The starting design is a 94-residue helical minibinder aimed at a PepSY-like domain-containing protein from Fulvivirga. Every structure and outcome described here is a computed prediction, and none comes from an experiment.

Target sequence: MKSHTLLLSLLLNLGLISTAWAQATPIEETQNNRMKSSINAKYKGVDYDNIKWKSTADGYYQGTFDYEGRDLTTQFDNNGQWVQTSETVTMDNMPPALKNNLSDYKTSSIKSVNKIETADNSTYYDVDVTGREPMRFDKSGNPIKND

Starting design: SAIDEVMEEMERSFQQFLAEFDRLMEELKAKGLDEIARQAKEAAKLLEKQKNRIQAQKQRNKGKSSKSKASAEITASQLQNIMEQFLRALKALL

Predicted structure:
């Protein structure tokens, strides 16, 4: 029953808030050091003080910065290990095959195109178009299942 | 300082949370869910204590390395996520 599930969800969230209070644990210095080392190794010369940090709801850490004119968001797991980097790309900077696949959309309806490079050496493009479900493509413009 | 700005933004976000939280408590009371509203208010008090602990810890660490800024931003973001999850759960009851 939907109301039973919602009550259980509320009680779980209230319990998690109480537990988090008792065990308030900021990011540890070890994770912080790993993230800084990874960023310094990957993006030589970056000004770490200019990185804007946040935590995702599912526990990842994201650092956003400009690097050589590129808008990058690095993502790390809760151990401080690099998971992926997202780069916001323009129509001029995307692979031609992907640009062709997007030619049916008005440029103004394309909200974002992000190139994702992952720790397991995958590269793909996440495309967000107004009024559409998020789409994912490889560098050749082929659709990729999000599952 | 950069840490001061992070803490001020966290305080503003918490005040916005309290405003929306108070509105949801009135709606829970109107639906006869007074015991759930009472439990939610206790949890909100714990969130406020956590916010105050974060502010006190970051004040003591003010002016230290760039890692201190990152730690402050991540910690404030974690509190924001908890507040958003809490409000979402309350709205689902309504």

The binder's second and third helices lie against a greasy helical stretch of the target, running from L6 to W21. The third helix also follows a target strand, where binder E73, S77 and N81 form hydrogen bonds to the backbone and I74 rests on target W53 and Y61. Each step mutates the baseline, the best design so far.

## Step 1: I82->L

Binder I82, in the third helix, leans on target I17. Changing it to leucine leaves the prediction essentially unchanged. L82 meets target A20 instead, apparently trading one small hydrophobic contact for another. The mutation is not kept.

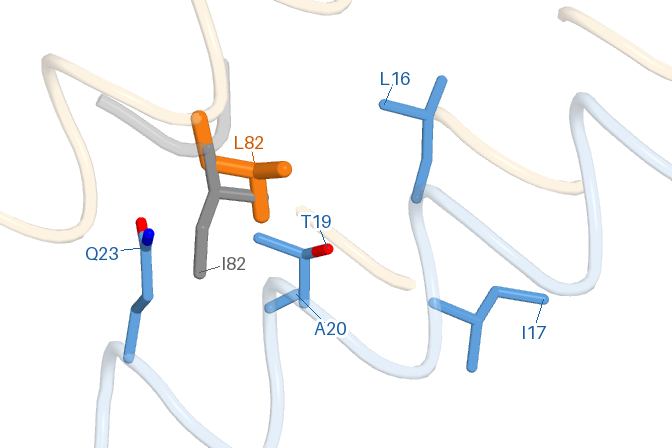
I82->L near target I17 and A20, with the old side chain in gray, the new one in orange and target residues in blue. Dashes in these pictures mark polar contacts in a single prediction; the description keeps to bonds found in a majority of the models.

## Step 2: Q57->V

Q57, in the second helix, has no lasting contact with the target. The valine variant scores level with the baseline and is set aside. V57 also makes no stable contact, which probably explains the indifference, although binder L93 slips off target L10.

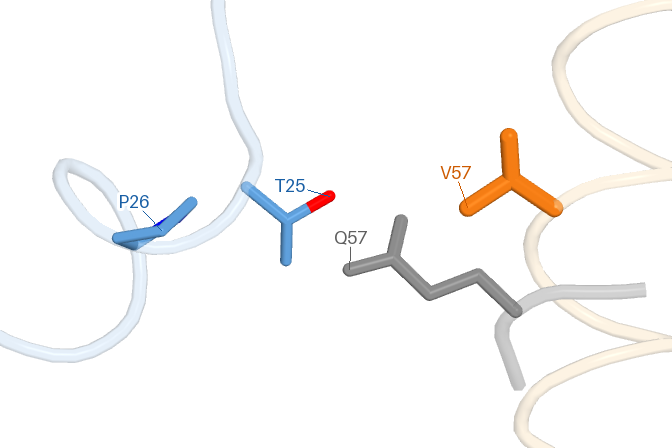
Q57->V with target T25 and P26.

## Step 3: L46->A and K51->Y

In the second helix, L46 grazes target W21, while K51 has no regular partner. Together these mutations have a neutral predicted effect, and neither is retained. A46 brushes target S18 and Y51 brushes W21. Elsewhere, the helix gains contacts with target L11, S18 and A22, perhaps offset by packing lost at target N13 and N32.

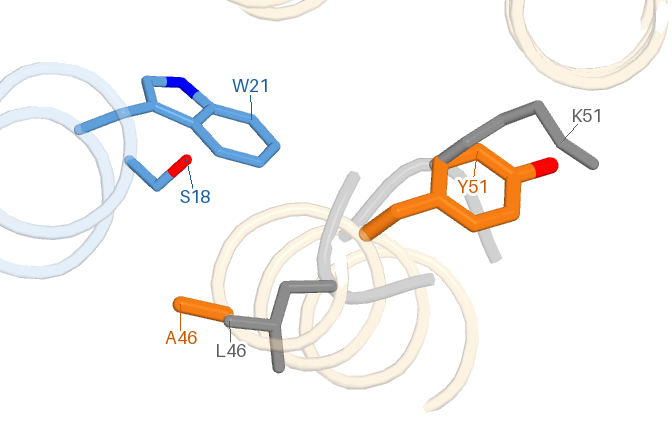
L46->A and K51->Y with target S18 and W21.

## Step 4: L93->I

Near the binder's C-terminus, L93 covers target L6 and L10. Isoleucine scores about the same, so leucine stays. I93 holds L10 but lets go of L6, suggesting that the L6 contact contributes little.

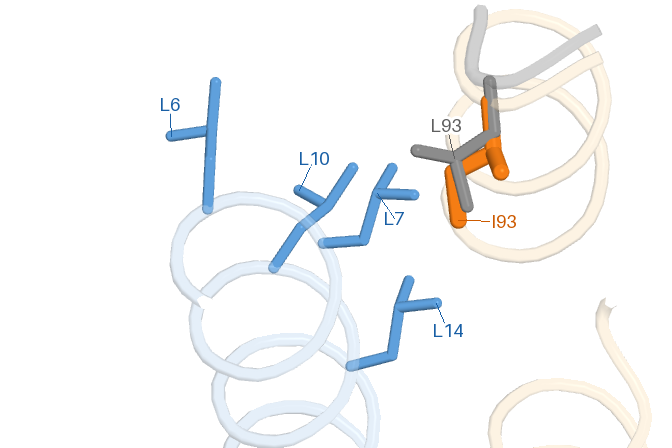
L93->I beside target L6, L7 and L10.

## Step 5: A43->L and S77->T

A43, in the second helix, sits against target L14. S77, in the third, fits against target K54 and S55 and hydrogen-bonds to the S55 backbone. The predicted effect is strongly negative, and the pair is dropped. The variant cannot be placed reliably on the target. Both mutations add bulk where a small residue lay close to the surface, so crowding is plausible, but either could be responsible.

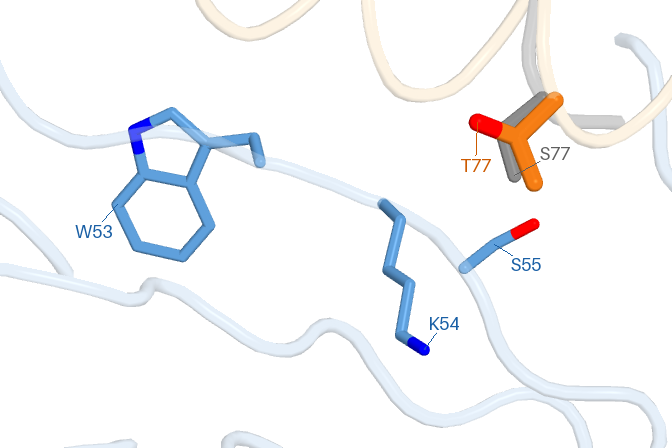
S77->T beside target W53, K54 and S55.

## Step 6: L47->H

L47, in the second helix, lightly touches target I17 and W21. With histidine, the design scores below the baseline and is discarded. H47 does pack against W21, but binder A89 loses target N13. A polar ring may suit this oily patch less well than an aliphatic side chain.

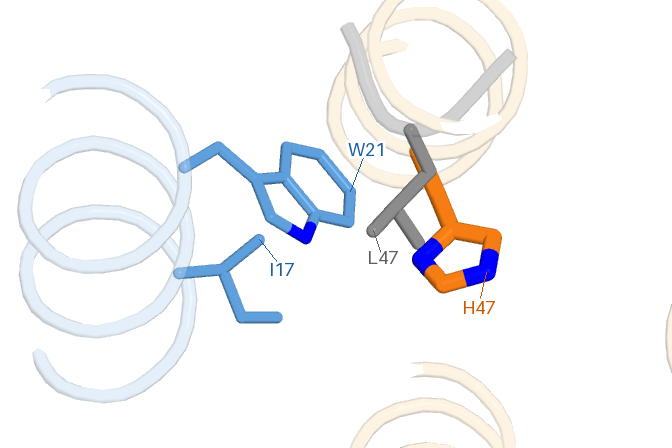
L47->H with target I17 and W21.

## Step 7: E73->Q

E73, in the third helix, lies against target K52 and W53 and hydrogen-bonds to the W53 backbone. The glutamine variant scores far below the baseline, with no dependable binding pose, and E73 stays. Glutamine has nearly the same shape but no charge, which suggests that the carboxylate matters, as a strong hydrogen-bond acceptor near a lysine-bearing strand.

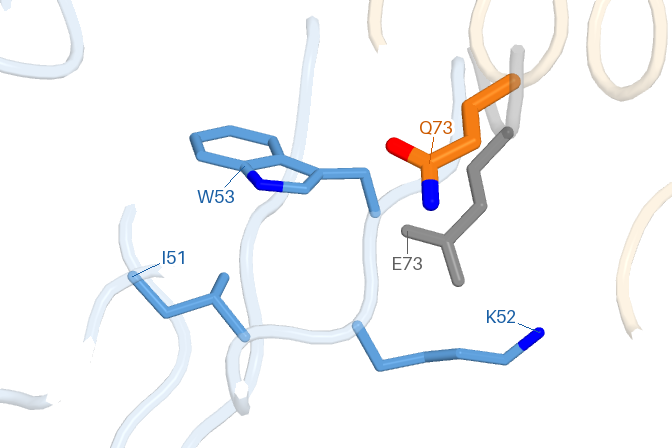
E73->Q near target K52 and W53, with the variant overlaid on the earlier design's pose.

## Step 8: L47->I and K67->G

L47 makes only glancing contact with target I17 and W21. K67, in the loop before the third helix, forms a salt bridge with target E29 and hydrogen bonds with target N32 and N33. The predicted effect is positive, and this design becomes the baseline.

Neither new residue contacts the target consistently, so the contacts do not explain the gain. Glycine might let the loop relax, and exposed salt bridges often contribute little, but the two mutations cannot be credited separately.

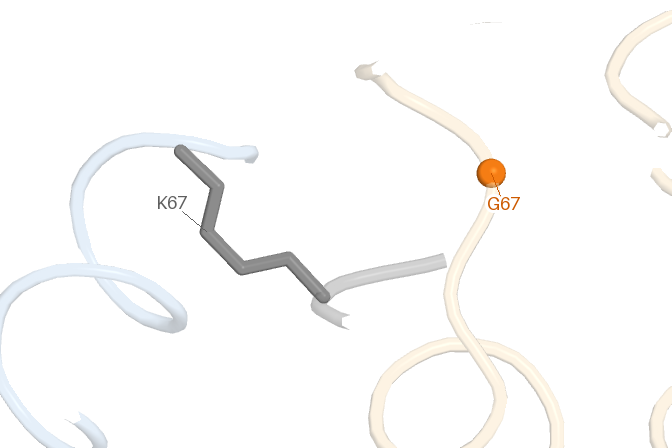
K67->G, with the old binder overlaid on the new pose and no target residue near enough to draw.

## Step 9: Q57->Y and S71->M

In the current baseline, Q57 rests on target P26, and S71, in the third helix, just reaches target I27. The double mutant shows no clear predicted change and is not adopted. M71 spreads across target I27, E28, E29 and N32, while Y57 gives up P26. A gain and a loss may be cancelling.

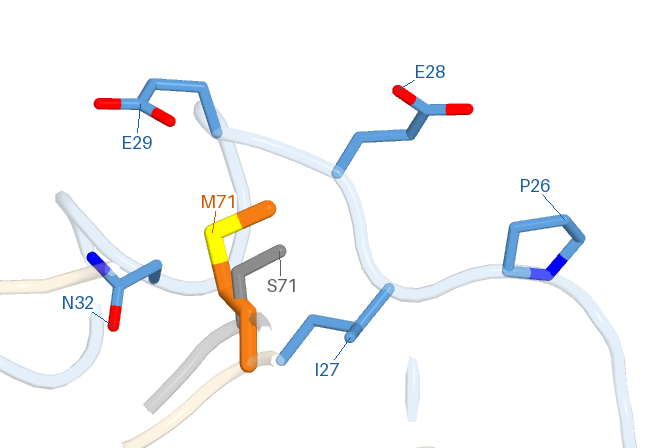
S71->M with target I27, E28, E29 and N32.

## Step 10: L46->F and I74->E

L46 skims target W21, whereas I74 nestles among target I27, W53 and Y61. This variant falls far below the baseline and is dropped. No trustworthy pose emerges. Putting a charge into the hydrophobic site at 74 is the likelier cause, though this pair alone cannot establish that.

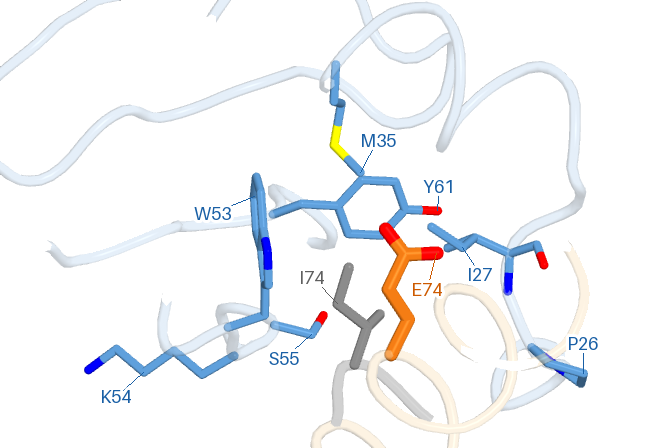
I74->E among target I27, W53 and Y61, with the variant overlaid on the earlier design's pose.

## Step 11: I74->V

This mutation trims one carbon from the side chain that touches target I27, W53 and Y61. The predicted effect is sharply negative, so isoleucine remains. V74 keeps I27 and Y61 but no longer reaches W53, and binder A70 loses target Y48. The site seems to need a hydrophobic residue long enough to fill it.

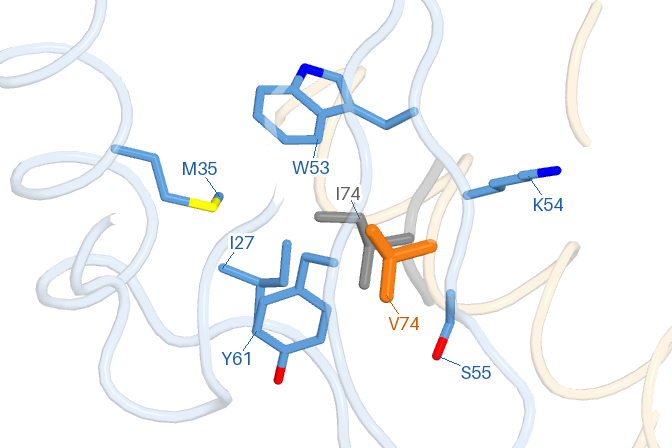
I74->V among target I27, W53 and Y61.

## Step 12: E73->W

In this baseline, E73 still packs against target W53 and bonds to its backbone. Tryptophan scores far lower and is rejected. W73 lies on target K52 and W53, but the hydrogen bond disappears, as does the one from binder K69 to the target I51 backbone. Together with the glutamine result, this suggests that neither bulk nor similar shape can replace the carboxylate.

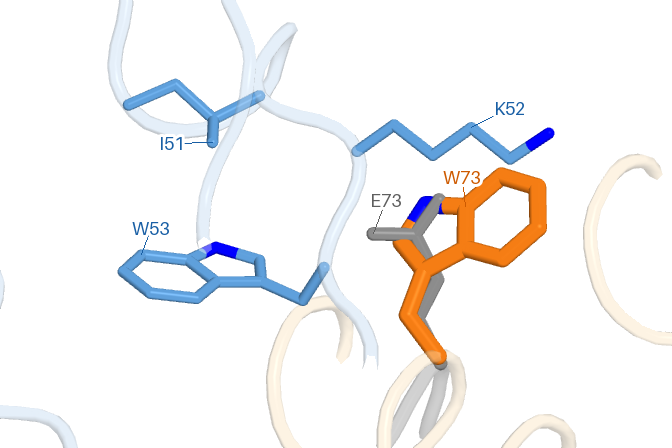
E73->W beside target I51, K52 and W53.

## Step 13: F86->M

F86, in the third helix, covers target L14 and I17. Methionine makes little predicted difference, and the baseline stands. M86 finds no lasting partner, while binder L93 picks up target S9. The aromatic contact therefore appears dispensable.

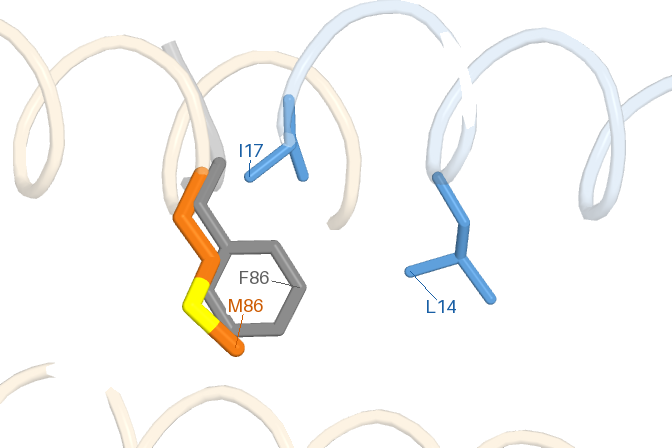
F86->M with target L14 and I17.

## Step 14: L46->F

L46, at the edge of target W21, now changes alone. The variant scores on a par with the baseline and is not carried forward. F46 packs against target I17, S18 and W21, and binder I54 also reaches W21, yet the added contact brings no evident benefit. This neutral result points to I74->E as the source of the collapse in step 10.

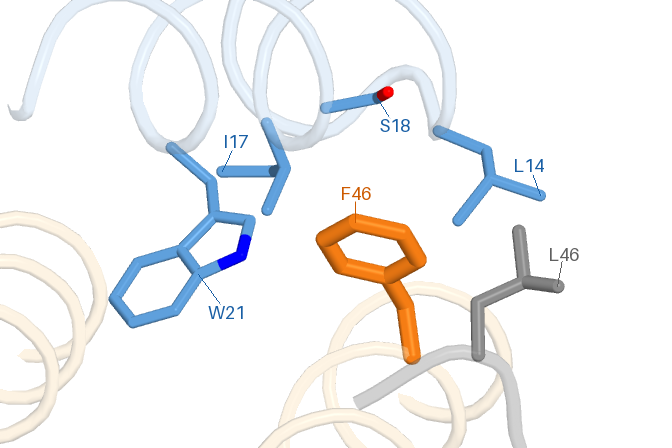
L46->F with target I17, S18 and W21.

## Step 15: K58->V and N81->H

K58, in the second helix, has no steady partner. N81, in the third, hydrogen-bonds to the backbone of target S55 and T56. The predicted effect is negative, so both original residues stay.

V58 makes no stable contact. H81 keeps the S55 bond but merely packs against target T56 and A57. Binder A70 loses target Y48, while G67 and S77 gain hydrogen bonds to target N32 and S55. The missing T56 bond may be the cost, although valine, a poor helix former, could also contribute.

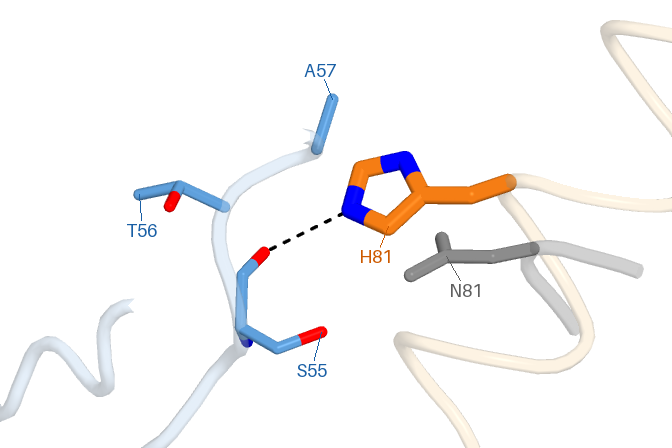
N81->H beside target S55, T56 and A57.

## Step 16: S71->M

S71, which only brushes target I27, is now mutated by itself. The design scores above the baseline and replaces it. M71 extends over target I27, E28, E29 and N32, and binder I47 settles against target W21. The long, flexible side chain probably covers surface that serine left open. The result also suggests that Q57->Y masked this gain in step 9.

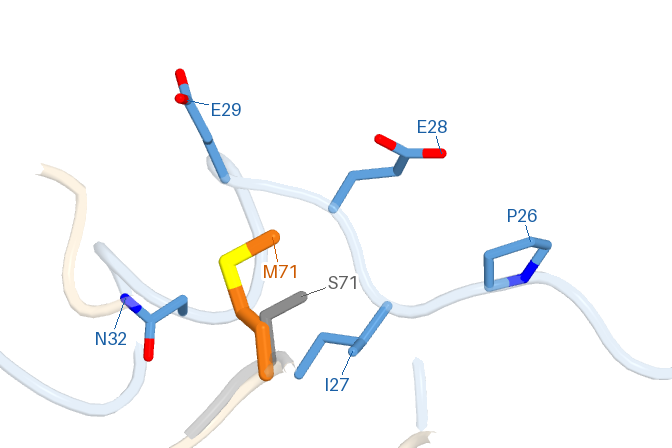
S71->M near target I27, E28, E29 and N32.

## Step 17: M71->L

M71 spans target I27, E28, E29 and N32. Leucine scores below the baseline, so methionine is kept. L71 retains the other contacts but misses E29, implying that reach and flexibility matter here as well as hydrophobicity.

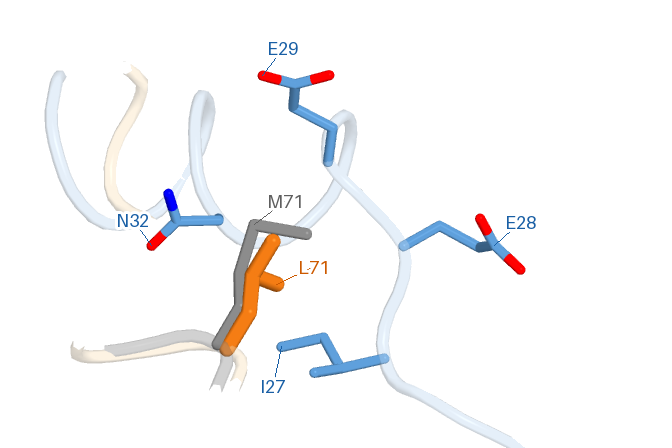
M71->L near target I27, E28, E29 and N32.

## The resulting design

The best design is the one from step 16, carrying L47->I, K67->G and S71->M. It scores far above the starting design, and its interface is predicted with confidence.

Final design: SAIDEVMEEMERSFQQFLAEFDRLMEELKAKGLDEIARQAKEAAKLIEKQKNRIQAQKQRNKGKSSGSKAMAEITASQLQNIMEQFLRALKALL

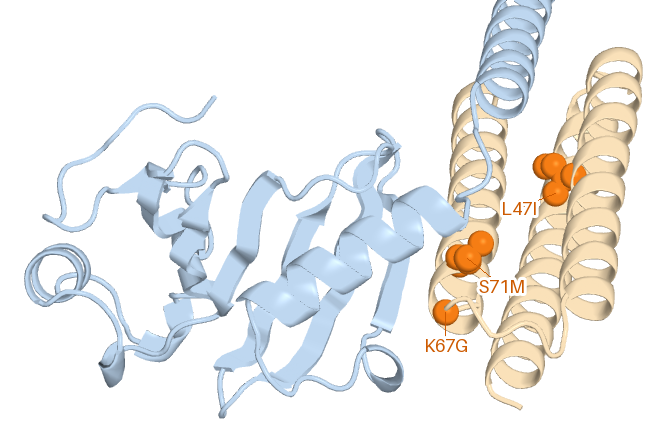
The whole final complex, with the target in pale blue, the binder in pale orange and side chains that differ from the start as orange spheres.

## What this target wants

The predictions favor a binder whose third helix fits closely along the target strand around W53. They call for glutamate at binder position 73 to engage the W53 backbone, isoleucine at 74 to fill the space among target I27, W53 and Y61, and a long, flexible methionine at 71 to cover target I27, E28, E29 and N32. Binder S77 and N81 extend the backbone hydrogen bonding and seem worth preserving, though each was changed only alongside another mutation.

The target's greasy helix is more forgiving: hydrophobic swaps at binder positions 46, 82, 86 and 93 make little predicted difference. Isoleucine at 47 and glycine at 67 are favored as a pair. The predictions argue against removing the carboxylate at 73, shortening or charging 74, using leucine at 71 or histidine at 47, and enlarging 43 and 77 together.